The nanobody in this post covers a mixed patch of its target. A helix offers leucines with an aspartate and a threonine among them, a neighbouring strand carries acidic and basic side chains beside a tryptophan, and nearby loops add small alanines and a serine. A binder here has to satisfy grease and charge side by side.

The target is a bacterial HPr family phosphocarrier protein, a relative of the small proteins that pass phosphate along during sugar uptake. Everything below, structures and outcomes alike, is computed from predicted complexes and judged at the interface; nothing has been measured in a lab.

Target sequence: MNRLFKNVVIINDLGLHARAAAMVSKIVQNAAAGVWMMKDGERIDAASVLDILTLAGSKGSKIRIEIEDPSDSDILDELASLIENGFGE
Starting nanobody: QVQLQESGGGLVQAGGSLRLSCAASGRTFSISSMGWFRQAPGTEREFVAAINRSFGNAYYADSVKGRFTISIDKAKNTVYLQMNSLKPEDTAVYYCAASDYNNGGRAKEYWGQGTQVTVSS

Modelled complex:
Amino acid sequence: MNRLFKNVVIINDLGLHARAAAMVSKIVQNAAAGVWMMKDGERIDAASVLDILTLAGSKGSKIRIEIEDPSDSDILDELASLIENGFGE
Amino acid sequence: QVQLQESGGGLVQAGGSLRLSCAASGRTFSISSMGWFRQAPGTEREFVAAINRSFGNAYYADSVKGRFTISIDKAKNTVYLQMNSLKPEDTAVYYCAASDYNNGGRAKEYWGQGTQVTVSS
């Protein structure tokens, strides 16, 4: 498994709000290298709750998740699943 | 390596306005975002507003949308929170926060010591 990115869509009504951002950041803290999120050409550090919030990802937003190190493929999959499941909301 | 200093808190009557400032000093070139959180006695710290330093995108908690405006002076590394139409439920200690992408791909968050805002009815 050597995927370095996944594209996902925000499906929960509240989007990338504070709780969602904290959940993302917590998963990313386990990564070996950098993890990034992009929306509409804007790229932020997914370890940062403040950065994630400033993406302002609402329901329907298209998000690209990127990892720098292939060893983080499980982190990539976990983040994608979290978002695709609507942060359990 | 980054120090944050809040100012501008105080006592104000409901319906009034305050402007909070937070100046960042130290190794500020790697600050990616700044923001505000608040905590009232007996509650958890809650998010208020954030702004991305590079893009200028701002994001607000629902409870403050339309009343509060976050802005940044990049040359001074200072973030502001303009608080209008204040309500007693806005009473809290307001904390400045900054995200700093240092090295190794792990963000580090910095916090100020807080500034008290008291809104009397």

Residues are numbered straight along each chain, not by an antibody scheme. In the starting model, the binder's first loop (CDR1) sits near the target's Leu50 and Asp51. CDR2 reaches Glu42, Arg43, Leu53, Thr54 and Ala56, while CDR3 spans Trp36, Asp45, Ala47, Ser48 and Gln29. Two framework phenylalanines, Phe37 and Phe47, rest against Leu50 and Leu53. Each variant below is compared with the running best at that point.

What happens when two loops change together, serine 32 to valine in CDR1 and tyrosine 101 to arginine in CDR3?

Result: the variant comes out ahead in the prediction and becomes the running best. Ser32 had a hydrogen bond to the target's Asp51, and Val32 only rests against that residue. Tyr101 lay against Trp36 and Asp45; Arg101 keeps both neighbours and adds a salt bridge to Asp45. Opposite charges probably help at 101, but the pair was tested together, so neither change earns the credit alone.

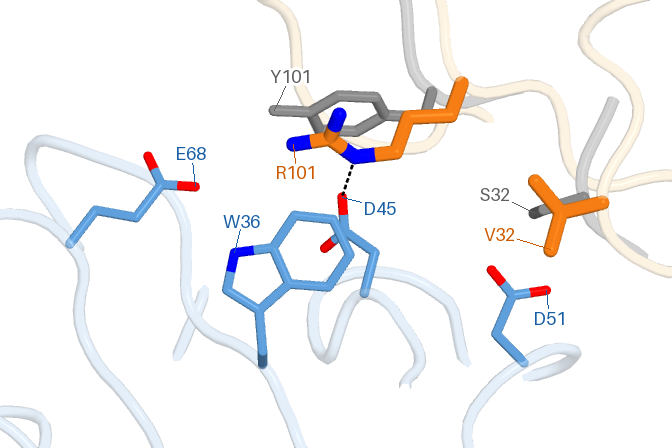
Serine 32 to valine and tyrosine 101 to arginine, old side chains gray and new ones orange, near the target's Trp36, Asp45, Asp51 and Glu68 in blue. Throughout, dashed lines are the polar contacts of just the one model drawn; a bond that most other predictions lack is treated as absent in the text.

Can the design take four changes at once: valine 32 to lysine, asparagine 52 to tyrosine, tyrosine 59 to isoleucine and glutamate 109 to tyrosine?

Result: this is a far poorer predicted binder, and the running best stays. The model no longer settles on a dependable placement, so there are no new contacts to read. What was at stake is clearer: Val32 against Asp51, Asn52 against Thr54, Tyr59 against Leu53 and Ala56, and Glu109 hydrogen-bonded to Ser48 and to the backbone of Val49 and Leu50. Which change does the damage can't be told.

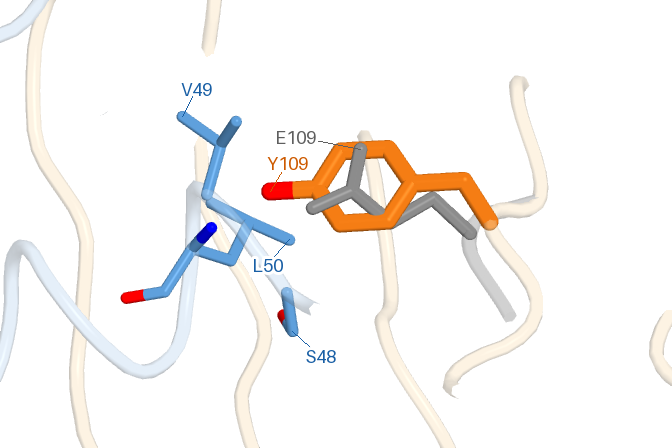
Glutamate 109 to tyrosine, with the variant laid onto the earlier design's pose, near the target's Ser48, Val49 and Leu50.

Would a large aromatic side chain suit CDR1, with serine 33 to phenylalanine?

Result: predicted affinity falls sharply, and the change is dropped. Ser33 sits against the target's Leu50 and hydrogen-bonds to Asp51. With Phe33 the predicted complex loses any reliable arrangement. A likely reason is bulk, since phenylalanine is much larger than serine.

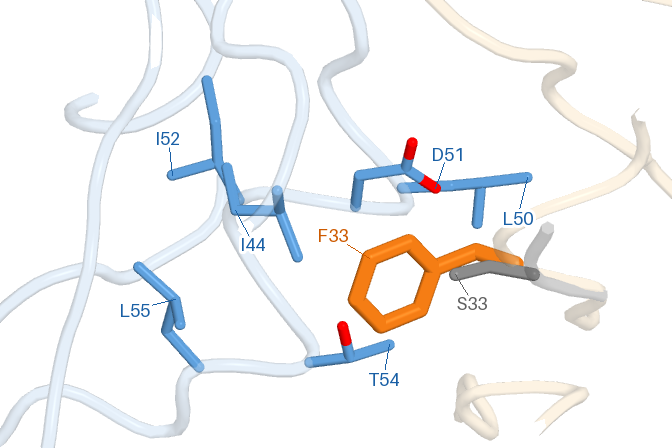
Serine 33 to phenylalanine, with the variant laid onto the earlier design's pose, near the target's Leu50, Asp51 and Thr54.

What if a ring in CDR2 gives way to a short acid, tyrosine 59 to aspartate?

Result: the variant ranks far worse, and the running best is unchanged. Tyr59 lies against the target's Leu53 and Ala56; Asp59 has only slight contact with Leu16 and Leu53. Arg101 also loses its contacts with Trp36 and Asp45. The simplest inference is that a small charged group is a poor partner for this nonpolar spot.

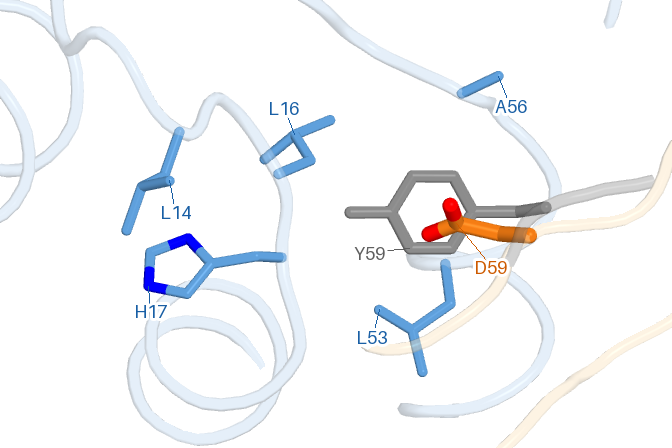
Tyrosine 59 to aspartate, near the target's Leu16, His17, Leu53 and Ala56.

How does the interface respond to asparagine 52 to lysine in CDR2 together with arginine 106 to tyrosine in CDR3?

Result: the pair is inferior by the score and isn't kept. Lys52 stays against Thr54, hydrogen-bonds to its backbone and gains a salt bridge to Glu42. Tyr106 turns to Trp36 and Glu68, giving up Arg106's hydrogen bonds to the backbone of Val28, Gln29 and Ala31 and its contact with Ala47. Losing those bonds may outweigh the gains, though the contacts alone don't settle it, nor do they separate the two changes.

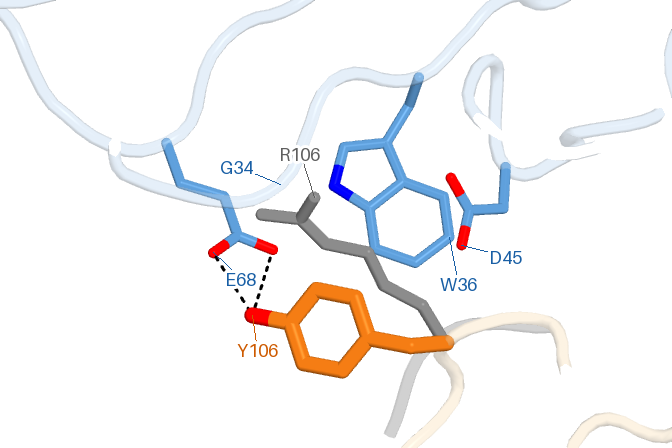
Arginine 106 to tyrosine, with the old binder laid onto the new pose, near the target's Trp36, Asp45 and Glu68.

What does a single added hydroxyl do in CDR2, with phenylalanine 55 to tyrosine?

Result: predicted affinity rises, and Tyr55 is carried forward. Both rings rest against the target's Glu42, but Tyr55 also hydrogen-bonds to the backbone of Arg43. As the hydroxyl is the only difference between the two side chains, that extra bond is the probable source of the gain.

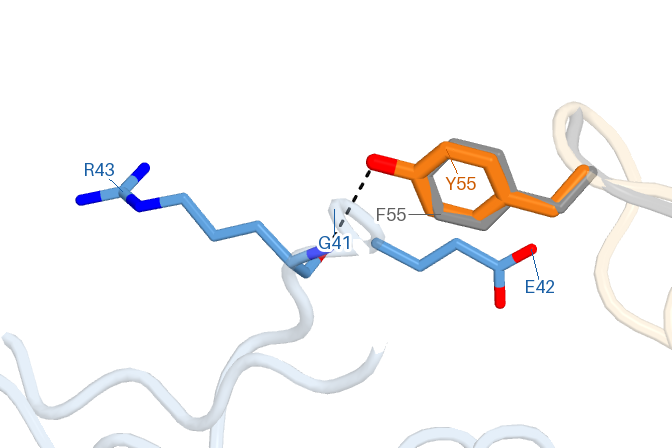
Phenylalanine 55 to tyrosine, near the target's Gly41, Glu42 and Arg43.

Is a smaller polar side chain enough nearby, with asparagine 57 to serine?

Result: it is a better predicted binder, and Ser57 joins the running best. The contacts don't say why. Asn57 hydrogen-bonds to the target's Glu42, and so does Ser57.

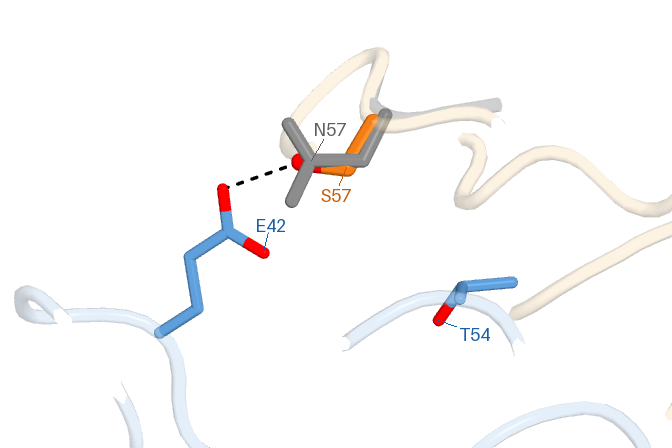
Asparagine 57 to serine, near the target's Glu42 and Thr54.

What if two polar side chains go at once, serine 57 to glycine and arginine 106 to isoleucine?

Result: the variant falls far behind in the prediction, and the running best stands. Gly57 loses the hydrogen bond to Glu42 and has only a faint touch on Thr54. Arg106 had bonded to the backbone of Gln29, Ala31 and Ala33 while resting on Ala47; Ile106 finds no lasting partner. Neither new side chain can hydrogen-bond, which plausibly hurts, but the two losses can't be weighed separately.

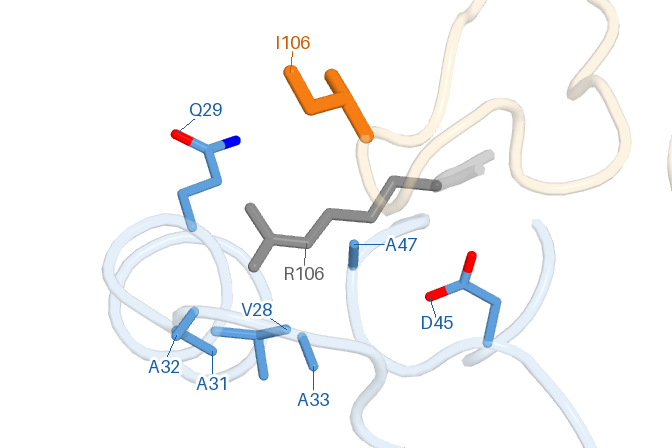
Arginine 106 to isoleucine, near the target's Val28, Gln29, Ala31, Ala33 and Ala47.

Does a much bigger ring matter in CDR1, with methionine 34 to tryptophan?

Result: the two designs rank level, so the running best is retained. Met34 only grazes the target's Leu50, and Trp34 does the same. Some contacts elsewhere drop away, including Ala50 against Leu50 and Arg106 against Ala47, without a visible cost. With so little contact at 34, there is probably little to win or lose there.

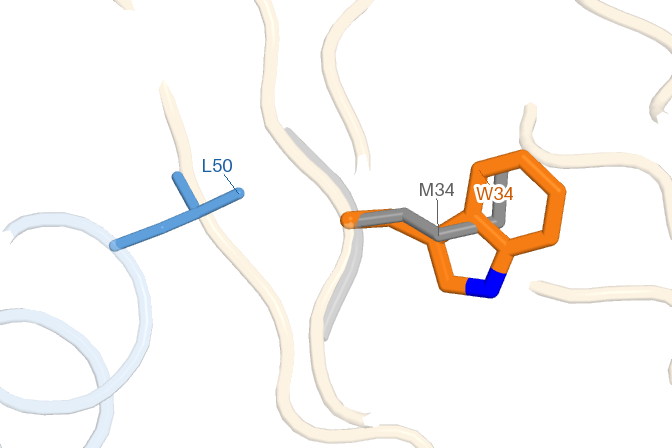
Methionine 34 to tryptophan, near the target's Leu50.

What does a CDR3 acid contribute, tested by aspartate 100 to alanine?

Result: nothing measurable by the score, which comes out about even, and the change isn't adopted. Neither Asp100 nor Ala100 holds a lasting contact with the target. Around them, Arg106 gains a salt bridge to Asp45 while Arg101 loses its contacts with Trp36 and Asp45. A side chain that meets no partner is plausibly easy to replace.

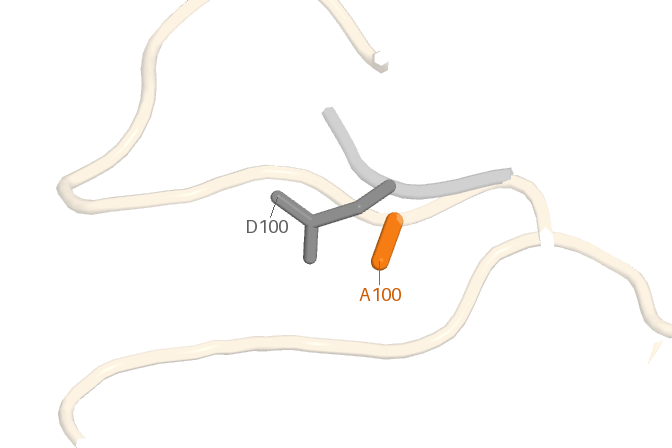
Aspartate 100 to alanine, where no target residue is close enough to be drawn.

How do four changes fare together: valine 32 to serine, alanine 58 to threonine, arginine 106 to lysine and lysine 108 to glutamate?

Result: the set is superior by the score, and all of it is carried forward. Ser32 restores the hydrogen bond to Asp51. Lys106 rests against Val28, Gln29 and Ala47 and bonds to the backbone of Ala31, so a long, positively charged side chain still serves there. Residue 58 has only marginal contact with Ala56 before and after, and residue 108 has no lasting contact either way. Arg101 also gains a salt bridge to Glu68. The gain belongs to the group, not to any one member.

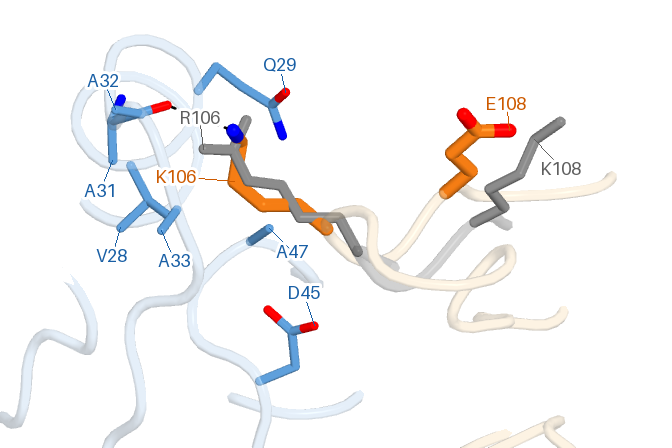
Arginine 106 to lysine and lysine 108 to glutamate, near the target's Val28, Gln29, Ala31, Asp45 and Ala47.

Could CDR1 accept a ring that brings its own hydroxyl, serine 33 to tyrosine?

Result: the variant is far inferior by the score, and Ser33 remains. Ser33 touches Leu50 and Asp51 and hydrogen-bonds to Asp51; with Tyr33 the model offers no trustworthy placement. Tyrosine keeps a hydroxyl, as phenylalanine did not, so size looks like the likelier obstacle.

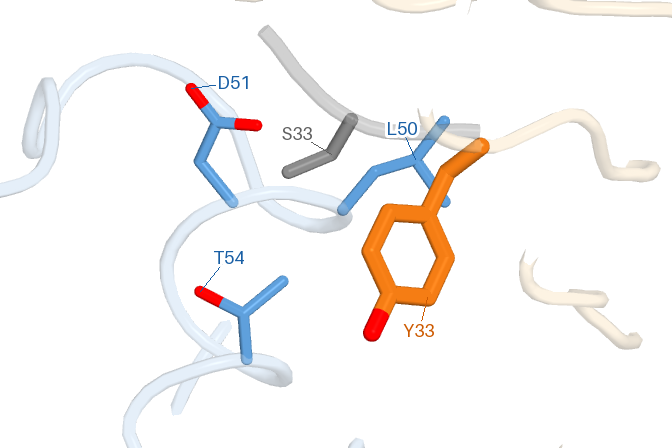
Serine 33 to tyrosine, near the target's Leu50, Asp51 and Thr54.

And a more modest polar replacement, serine 33 to asparagine?

Result: predicted affinity again drops by a wide margin, and the running best holds. Asn33 is polar and has no ring, yet the contacts with Leu50 and Asp51 are lost along with any dependable pose. Asparagine is still larger than serine, so the result fits a tight site.

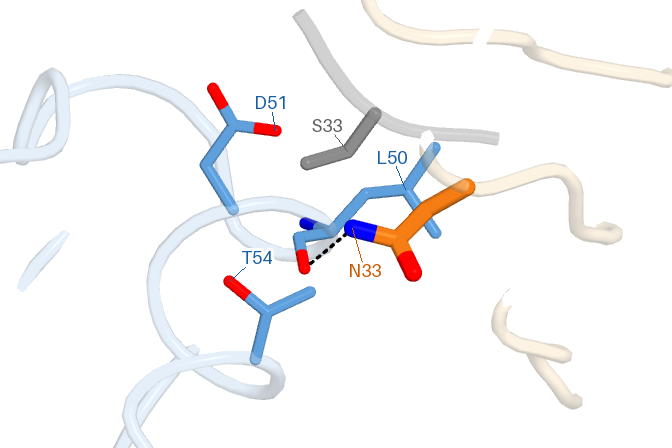
Serine 33 to asparagine, near the target's Leu50, Asp51 and Thr54.

What follows from threonine 58 to isoleucine in CDR2 with arginine 101 to proline in CDR3?

Result: the pair ranks worse and is set aside. Arg101 lies against Trp36 and forms salt bridges to Asp45 and Glu68; Pro101 merely touches Asp45. Residue 58 still has just a marginal contact with Ala56. Losing a positive charge opposite two acids is the plausible cause, though the changes were made together.

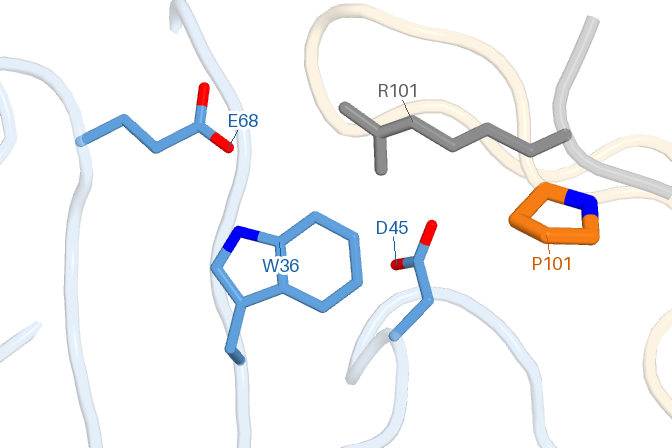
Arginine 101 to proline, near the target's Trp36, Asp45 and Glu68.

Does the CDR2 ring need its hydroxyl, as tested by tyrosine 59 to phenylalanine?

Result: the prediction barely distinguishes the two, and Tyr59 stays by default. Both side chains rest against His17, Leu53 and Ala56. The ring seems to do the work here, with the hydroxyl adding little.

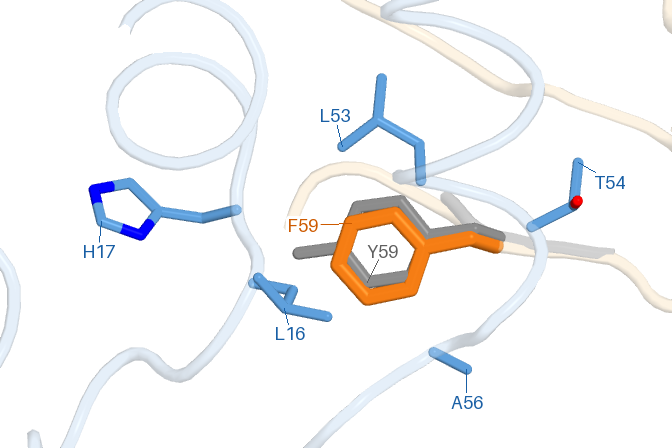
Tyrosine 59 to phenylalanine, near the target's His17, Leu53 and Ala56.

Can a short side chain with a hydroxyl stand in for a ring, with tyrosine 55 to threonine?

Result: the variant comes out behind in the prediction, and Tyr55 is kept. Thr55 still contacts Glu42 but loses the hydrogen bond to the backbone of Arg43. Threonine has a hydroxyl too, but it is a much smaller side chain and probably can't replace tyrosine's reach.

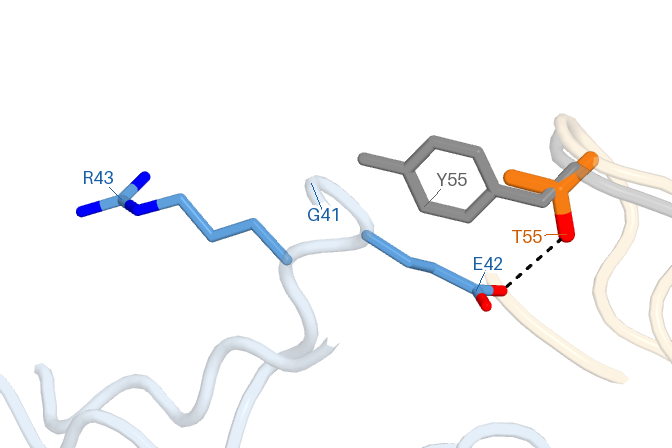
Tyrosine 55 to threonine, near the target's Gly41, Glu42 and Arg43.

Would a ring at the edge of CDR1 help, with serine 32 to tyrosine?

Result: it is a poorer predicted binder, and Ser32 remains. Tyr32 lies against Asp45 and Asp51 but gives up the hydrogen bond to Asp51. Lys106 meanwhile loses its contacts with Gln29, Ala31 and Ala47. More surface beside two acids apparently doesn't repay those losses.

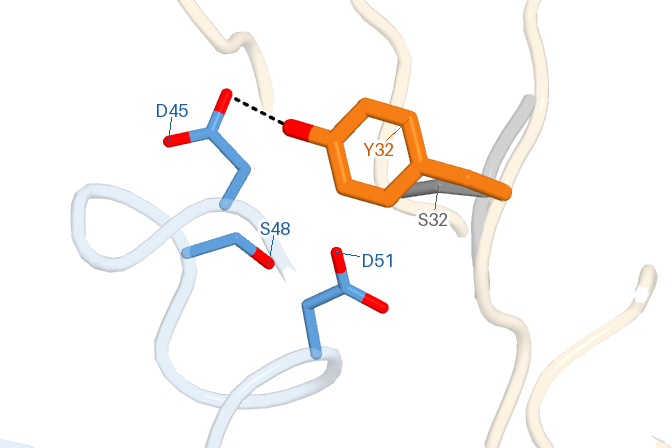
Serine 32 to tyrosine, near the target's Asp45, Ser48 and Asp51.

What if extra grease in CDR2 accompanies the smaller side chain at 55: alanine 50 to valine with tyrosine 55 to threonine?

Result: predicted affinity falls, so neither change is kept. Val50 makes fuller contact with Leu50, Leu53 and Thr54 than Ala50 did. Thr55 hydrogen-bonds to Glu42 but not to the backbone of Arg43. Threonine 55 also ranks worse alone, so the valine gives no sign of a rescue, and its own effect stays open.

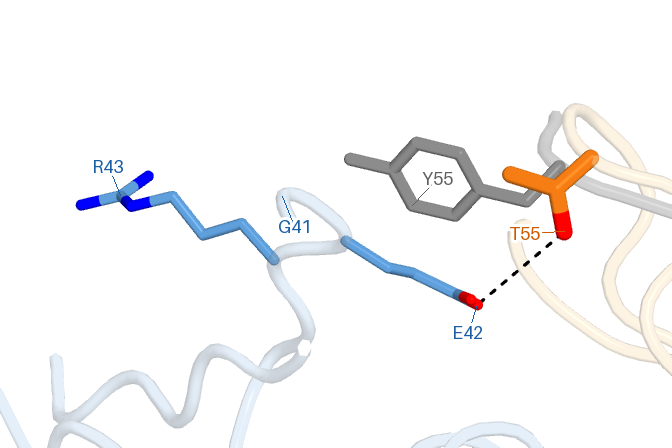
Tyrosine 55 to threonine, near the target's Gly41, Glu42 and Arg43.

How much rests on two polar side chains, tested by asparagine 52 to glycine and glutamate 109 to serine?

Result: the variant ranks far worse, and the running best survives. Asn52 contacts Thr54 and hydrogen-bonds to it, while Glu109 only skims Val49 and Leu50. With both replaced, the predicted complex has no dependable arrangement. Glycine has no side chain to make the Thr54 bond, which may matter most, but the pair leaves that unproven.

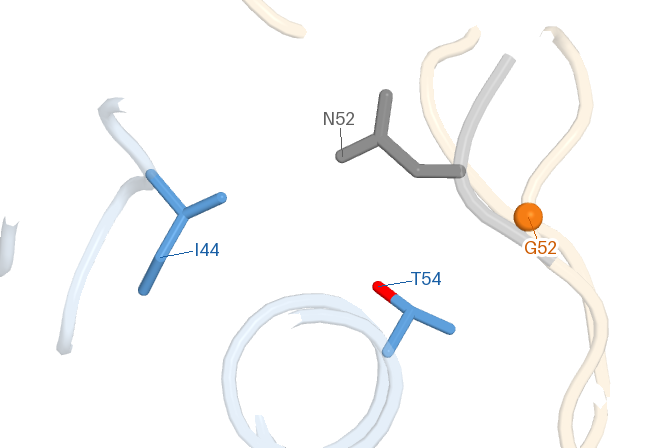
Asparagine 52 to glycine, near the target's Ile44 and Thr54.

The overall best is therefore the design that came out of the four-change set at 32, 58, 106 and 108. It differs from the start by Tyr55, Ser57, Thr58, Arg101, Lys106 and Glu108, with Ser32 back to its original identity, and it ranks far better than the start in the prediction.

Final nanobody: QVQLQESGGGLVQAGGSLRLSCAASGRTFSISSMGWFRQAPGTEREFVAAINRSYGSTYYADSVKGRFTISIDKAKNTVYLQMNSLKPEDTAVYYCAASDRNNGGKAEEYWGQGTQVTVSS

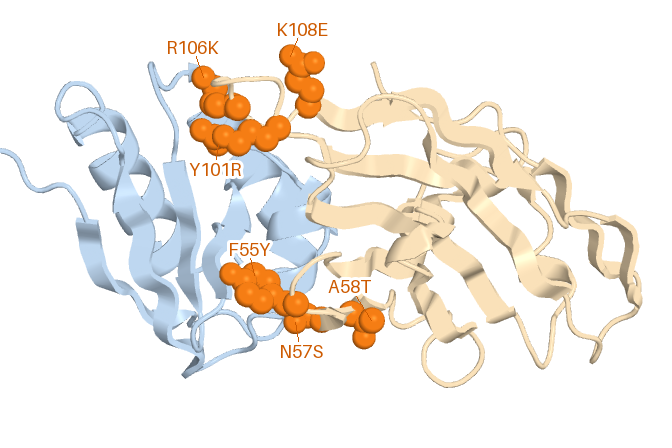
The whole final complex, target pale blue and binder pale orange, with the side chains that differ from the start as orange spheres.

So what does this target want from a binder? The predictions favor a small serine at 33, against Leu50 and Asp51; phenylalanine, tyrosine and asparagine all fail badly there. At 59 they favor an aromatic ring over Leu53 and Ala56, with or without a hydroxyl, and disfavor aspartate. At 55 they favor tyrosine, which pairs contact with Glu42 and a bond to the backbone of Arg43; phenylalanine and threonine both rank lower.

Other lessons are less certain. Arginine at 101 suits Trp36 and the acids Asp45 and Glu68, but it was only ever tested alongside other changes. At 106, arginine and lysine both appear in strong designs, reaching the loop around Ala31, while tyrosine and isoleucine appear only in losing pairs. Asparagine at 52 looks worth keeping for Thr54, though its replacements were never tried alone. Serine at 57 outranks asparagine for reasons the contacts don't show. Serine at 32 bonds to Asp51 and beats tyrosine, while valine's own effect is unresolved.

Positions 34 and 100 appear tolerant, having little contact to lose. Phe37 and Phe47, against Leu50 and Leu53, were never varied. Overall, the predictions favor compact polar groups by Asp51, rings over the greasy helix and by Glu42, and positive charge facing Asp45 and Glu68. They warn against bulk at 33 and a negative charge at 59.